The target was the bacterial SsrA-binding protein.

Target sequence: MPNFATNKKALHDYTVIEKFEAGIVLSGPEVKSVKAGQINLKGSYISIDSKSELWLVGAHISSYKPAVSVQTDYQPDRSRKLLLRNKEIDHLRGKSKEKGLTILPISVYTKGSLIKLEIGIVKGKKKQDKRQTIKKREVDREIRRKLKQR

Starting minibinder: DDEKEERREYYEQLLRLIKRDIKNLKKLLKKVKKIKDKKKRKRLKKKTKRLIKQAKELHKYGMKHRKKVDIGTLLKLMIDYNNIMVVKLQVQQ

Predicted structure:
Amino acid sequence: MPNFATNKKALHDYTVIEKFEAGIVLSGPEVKSVKAGQINLKGSYISIDSKSELWLVGAHISSYKPAVSVQTDYQPDRSRKLLLRNKEIDHLRGKSKEKGLTILPISVYTKGSLIKLEIGIVKGKKKQDKRQTIKKREVDREIRRKLKQR
Amino acid sequence: DDEKEERREYYEQLLRLIKRDIKNLKKLLKKVKKIKDKKKRKRLKKKTKRLIKQAKELHKYGMKHRKKVDIGTLLKLMIDYNNIMVVKLQVQQ
């Protein structure tokens, strides 16, 4: 399955608690741009409006140059509507109200004939957690080094 | 299978969104008719009426194909809804 973009900064800065798969509503030219890898997820997020509709906000999809006459007044960072399974929408609405949780896009790919967006409920990494992860990696490297010297 | 169930759920969400947009576009048309600038009012009124017609036709198409939702029908609904939504937002500005 081709992967067209991954939000590496989000994966570095946040711990992913849960993942979901959404359909993304795009124009014909936007589908072509995404399949060409012309989508950037950095700094984007998922919003849930007052009517429980989910939106991808702040993602950048470049204009598709062969369709310039069709894409007049194109806004590459416009919000895009997301489609999810009904039970997932209810779950995300509940989780979005929890303090410390954010919903971010993780990756974009095809599944069947649809462009899909992997989204995640994420929590920011604390300095303390990052420090302890570094210590574990250093200790693990030290142990492996000593075993190899044998 | 699960892919067919997902397709149906997406399709029903799109039908609901289109019906909601018809209602919202009719409200928008009432606001557009109150614009004092004659050139702007005429342009936006024509655009909004066209959107209402397109949304009604799309909803009718969606209801006609509701019982058997293949991937092509879902994709058409997604693309055509997106076009209506984008132009609606431009009129609202």

All structures and outcomes here were computed, not measured.

Taken together, Y10W+L75K+Y81L appeared to disfavor predicted binding strongly relative to the template (the best design so far, here the starting one). On the binder's first helix, W10 still lay against the target's G23 and L83 but lacked tyrosine's hydrogen bonds to their backbone. On the third helix, L81 made no lasting contact, and K75 hydrogen-bonded to target S113 while placing a charge beside the nonpolar L114, a possible cost.

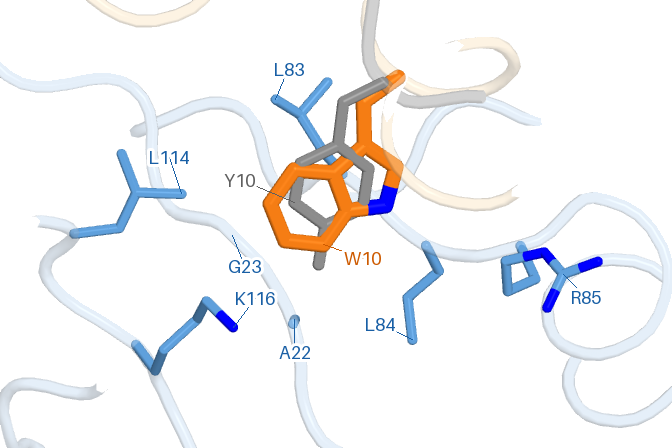
Y10W near target G23, L83 and K116, with the old side chain gray, the new one orange and target residues blue. Only one of the repeated predictions is pictured each time, with dashes for its possible hydrogen bonds; the discussion ignores those that don't recur across predictions.

The modelled interaction of the Q13N+V86I variant lost much strength against the template. Binder I86 rested on target R78 as valine had. The shorter N13 kept its hydrogen bond to the backbone of target L84 but lost the one to N86, so reach may have mattered. Binder E5 and E9 also lost their salt bridges to target R85.

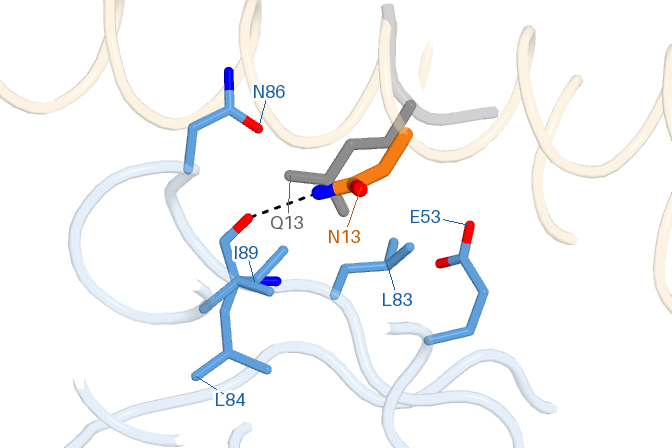
Q13N near target L83, L84 and N86.

With E6D+E9F+M78Y included, the binder was expected to underperform the template by a wide margin. No reliable binding geometry emerged, leaving the cause open. Binder E6 and E9 had formed salt bridges with target K116 and R85, respectively, and the flexible M78 had fitted against target V25 and L83, where a rigid tyrosine may have been awkward.

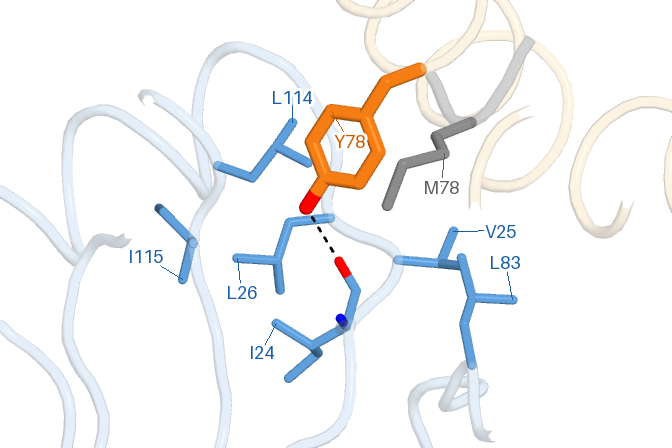
M78Y near target V25, L83 and L114.

Y10L+L17E+I71V: a much worse binder by prediction. This variant could not be placed on the target with confidence either. It gave up the binder ring that had covered target G23 and L83, and shortened the side chain touching target S113 and L114. It also put an acid where binder L17 had lain against target E53, which may have caused repulsion.

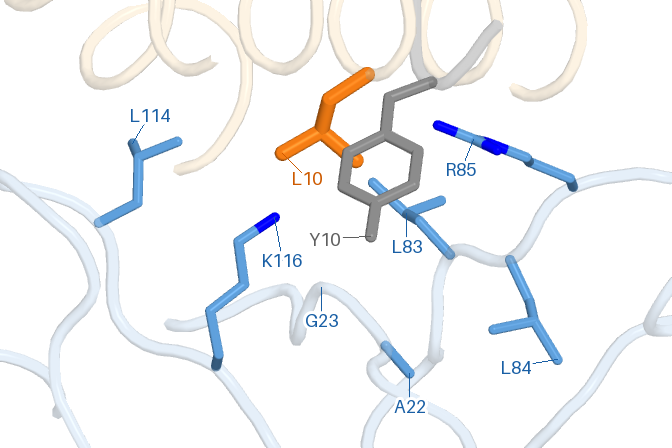
Y10L near target G23, L83 and L114.

Versus the template, R16Y+N82M+V86D was predicted to bind worse. Binder Y16 only grazed target E53. M82 spread over target V25, L26, S27 and R78 but lost asparagine's hydrogen bond to R78. Binder D86 gained a salt bridge to that arginine and a hydrogen bond to S27, yet sat near the target's E30, whose like charge may have offset those gains.

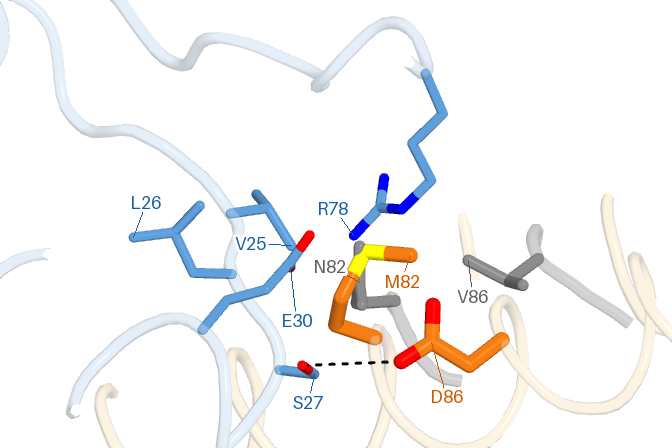
N82M and V86D near target V25, S27, E30 and R78.

Once E5L+E9D+Q13M was introduced, the computed interaction weakened. Binder L5 no longer engaged target R85, and D9 kept its salt bridge there but lost the hydrogen bond to the backbone of target N86. M13 lay along target L83, L84 and R85 without glutamine's hydrogen bonds. Losing polar partners for this exposed stretch of the target was a plausible cause.

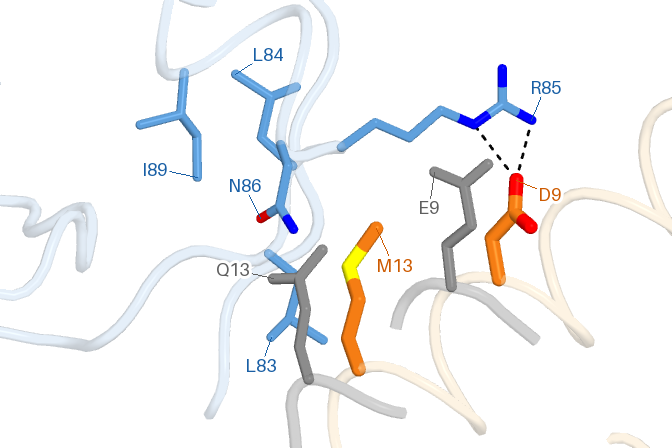
Q13M and E9D near target L83, L84, R85 and N86.

Taken as a pair, Y10W+N82G appeared to favor predicted binding, and this variant became the template. Binder W10 covered target A22, G23, L83, L84 and K116, just as in the first variant, suggesting that the other edits had caused that earlier loss. G82 made only glancing contact, but binder Y81 now settled on target V25, while binder N83 met target S27 and hydrogen-bonded to the G28 backbone. Removing a side chain may have let the third helix sit more snugly against this loop.

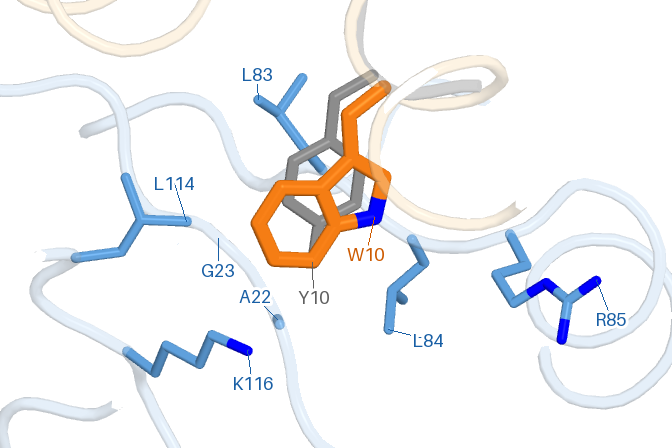
Y10W near target A22, G23, L83 and K116.

The interaction of the E9Q+Q13L+G82Q variant was predicted to fall far below the template's in strength. Its pose was too uncertain to assign contacts. The edits removed binder E9's charge beside target R85 and the amide of binder Q13, and put a long side chain at position 82, where it may have crowded the target's V25–S27 loop.

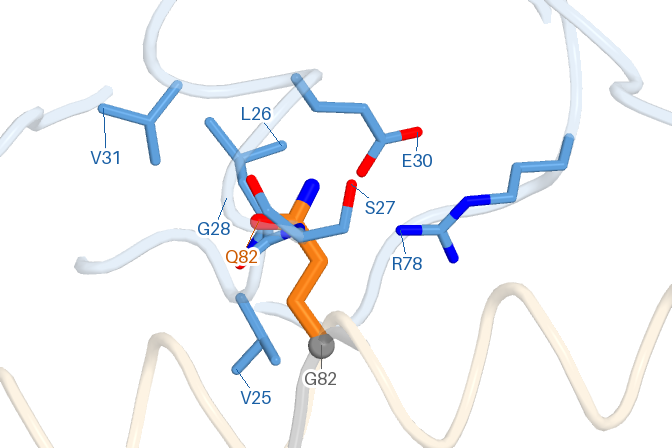
G82Q near target V25, L26, S27 and R78, with the variant laid onto the earlier design's pose.

With E5Y+L89T, the binder was expected to track the template closely, and the template stayed. Binder Y5 leaned on target R85, which glutamate had by then only brushed. T89 touched target Q75 and R78 as leucine had, suggesting that these polar neighbors did not need a large hydrophobic partner.

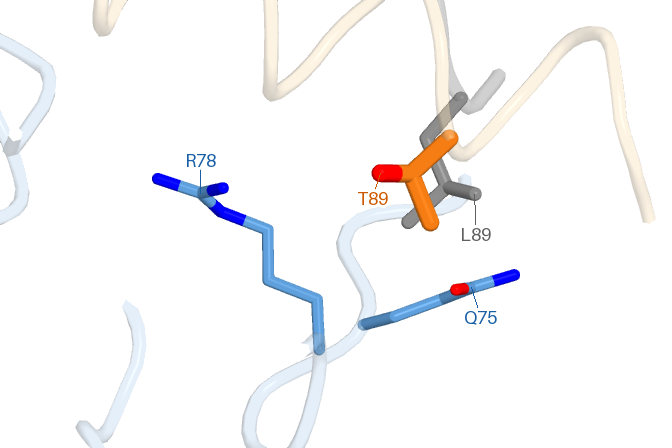
L89T near target Q75 and R78.

E9K+L17Y+L89N: a better predicted binder, carried forward as the new template. Binder K9 gave up the salt bridge to target R85 and scarcely touched it, so that bridge was evidently dispensable. The larger Y17 kept contact with target E53 and K81 and extended to L83. Binder N89 added a hydrogen bond to target Q75, a natural pairing of amides, and binder D21 formed a salt bridge with target K81. No edit could be credited alone.

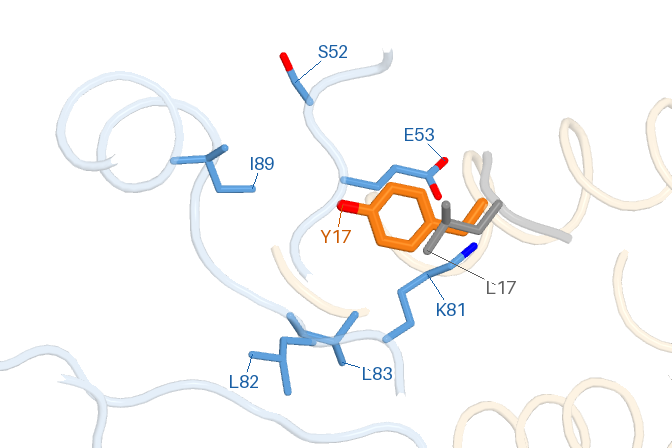
L17Y near target E53, K81 and L83.

Versus the template, K9Q+M85L+N89W was modelled to bind about equally well and was not kept. Binder Q9 recovered the hydrogen bond to the backbone of target N86, while L85 shifted from target W55 to K81. W89 exchanged the hydrogen bond to target Q75 for broader contact with Q75, R78 and S79. Gains and losses may have cancelled.

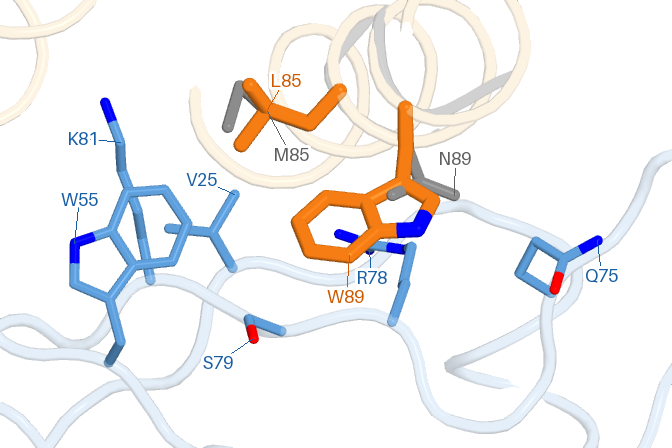
N89W and M85L near target W55, Q75, R78 and K81.

Once E6F+D21E+K47Q was introduced, the predicted interaction persisted essentially unaltered, as did the template. Binder F6 lost the salt bridge to target K116 but also escaped the like charge of target E21, perhaps an even trade. The binder's own E21 bridged to target K81 as aspartate had. Position 47, on the second helix, went from grazing target D73 to no stable contact.

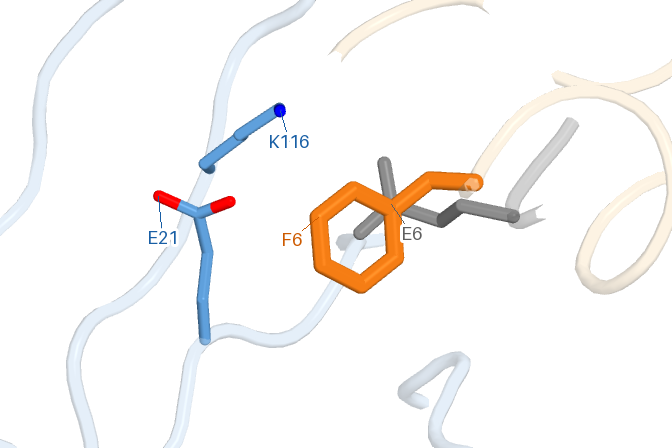
E6F near target E21 and K116.

Taken together, L14M+Y17L appeared neutral for predicted binding and was not adopted. Binder M14 preserved leucine's nonpolar contact with target L83. Binder L17 drew back from L83 but still met target E53 and K81. This suggested that Y17's extra reach was not essential to the earlier gain.

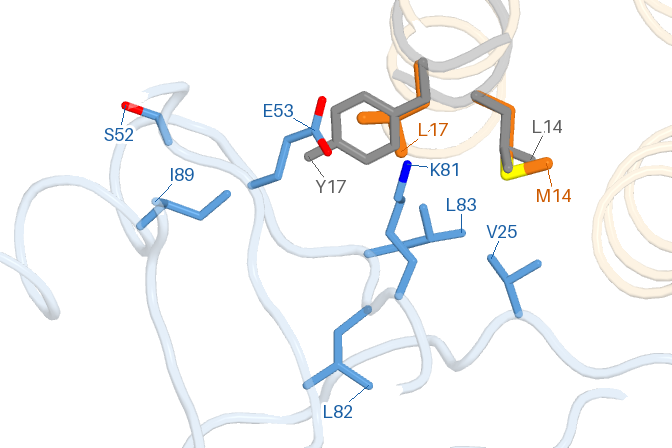
Y17L and L14M near target E53, K81 and L83.

The modelled interaction of the W10Y+Y17L variant kept about the strength of the template, which remained in place. Binder Y10 lost contact with target A22 but regained a hydrogen bond to the G23 backbone, and L17 again lost contact with target L83. Both positions had returned to their starting residues, so the advantage over the start seemed to rest on some combination of N82G, E9K and L89N.

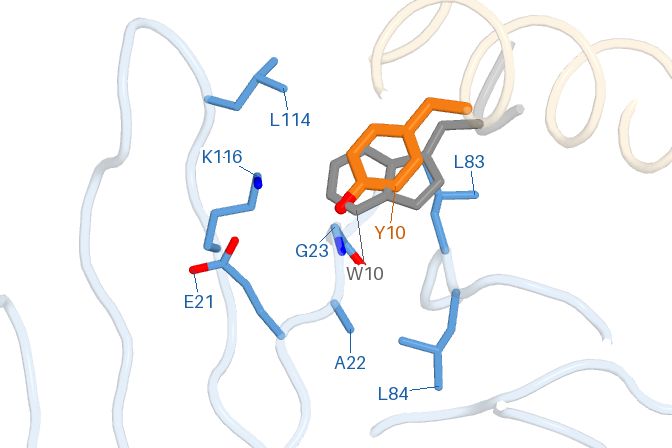
W10Y near target A22, G23, L83 and K116.

With E6S+I71L included, the binder was expected to perform much like the template and did not replace it. Binder S6 lost the salt bridge to target K116, but binder E3 took it over, along with the unfavorable proximity to target E21. Binder L71 sat on target L114 as isoleucine had, consistent with either aliphatic shape suiting that spot.

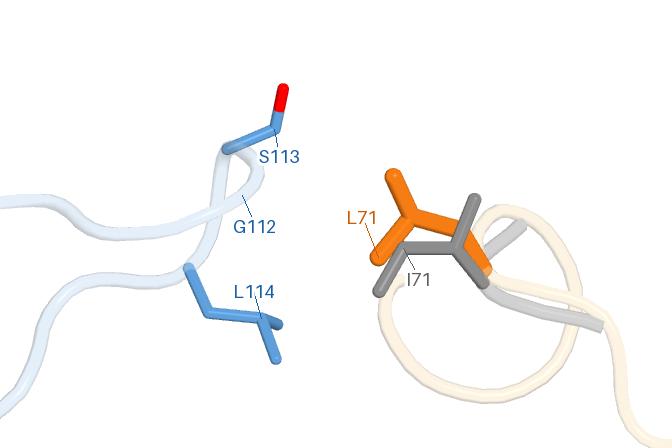
I71L near target S113 and L114.

E6D+R16I: no real change in predicted binding, and no new template. Binder D6 switched its salt bridge from target K116 to R85 and stayed near target E21, while binder E3 paired with target K111 and K116. Position 16 lost only a faint contact with target N86. E6D being tolerated here pointed toward E9F or M78Y as the source of the third variant's loss, although the template had since changed.

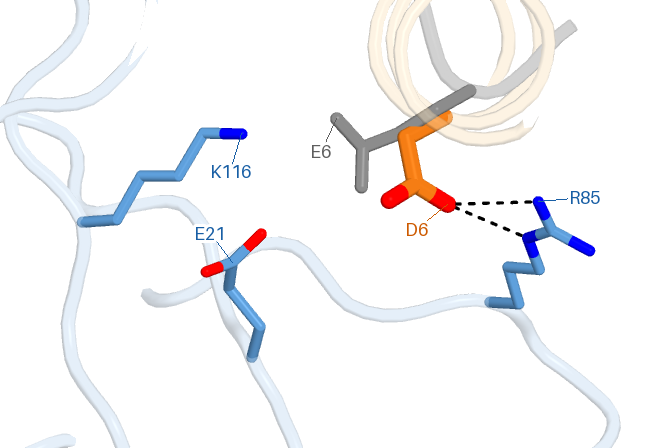
E6D near target E21, R85 and K116.

Versus the template, E6L+V86L was computed to bind about as well, and it was left aside. Binder L6 only skimmed target E21 and K116, and binder E3 again supplied the salt bridge to K116. Binder L86 reached beyond target R78 to S27 and Y74, but the wider contact brought no evident net benefit.

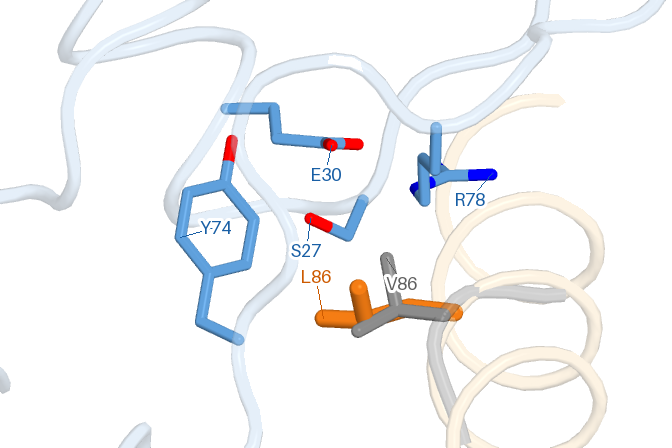
V86L near target S27, Y74 and R78.

Once Y81W+M85Y was introduced, the predicted interaction weakened, and the template was retained. Binder W81 still touched target V25 and K81 but lacked the hydrogen bond that tyrosine had made to K81. Binder Y85 lay on target W55 as methionine had, and binder D21 lost its salt bridge to target K81. The bulkier side chains may have disturbed the polar pairing around that lysine.

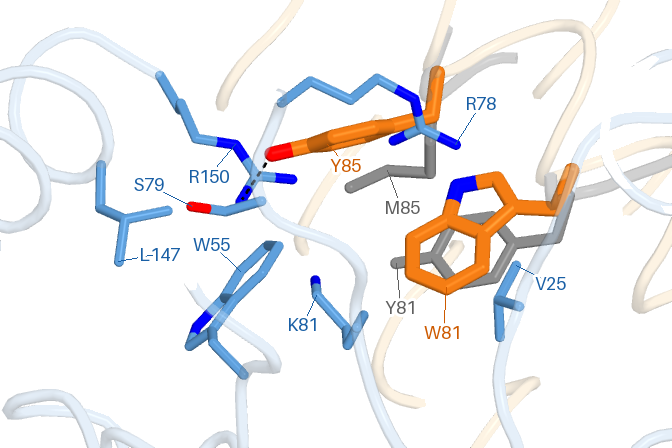
M85Y and Y81W near target V25, W55 and K81.

The best design overall carried Y10W+N82G and E9K+L17Y+L89N. It had a confidently modelled interface and was predicted to bind far better than the start.

Final sequence: DDEKEERRKWYEQLLRYIKRDIKNLKKLLKKVKKIKDKKKRKRLKKKTKRLIKQAKELHKYGMKHRKKVDIGTLLKLMIDYGNIMVVKNQVQQ

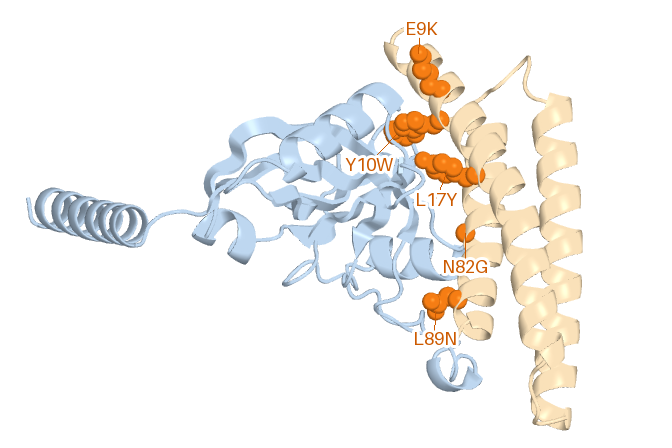
The final complex, with the target pale blue, the binder pale orange and the side chains that differ from the start as orange spheres.

The predictions favored a binder whose first and third helices covered the target's G23, V25, L83 and L114. That meant an aromatic residue, tryptophan or tyrosine, at binder position 10, leucine or methionine at 14, and tyrosine or leucine at 17. On the third helix, it meant aliphatic residues at 71, 74 and 75 against target L114, and methionine at 78 against target L83. Glycine at binder position 82 accompanied closer contact with the target's V25–G28 loop.

Around this core, the favored designs had binder Q13 at the backbone of target L84, binder R20 paired with target E53, and binder Y81 and an acid at 21 facing target K81. Binder M85 met target W55, valine or leucine at 86 met target R78, and N89 met target Q75, though L85 and W89 were tolerated together. Binder positions 5, 6 and 16 were permissive, and position 9 did not need an acid.

The predictions disfavored variants that replaced binder Q13 or Y81, lost the ring at 10, put lysine at 75 or a tyrosine at 78, or placed a long side chain at 82. The same held for acids at binder positions 17 and 86, near target E53 and E30. Each of these came with other edits, so they remained cautions and not isolated effects.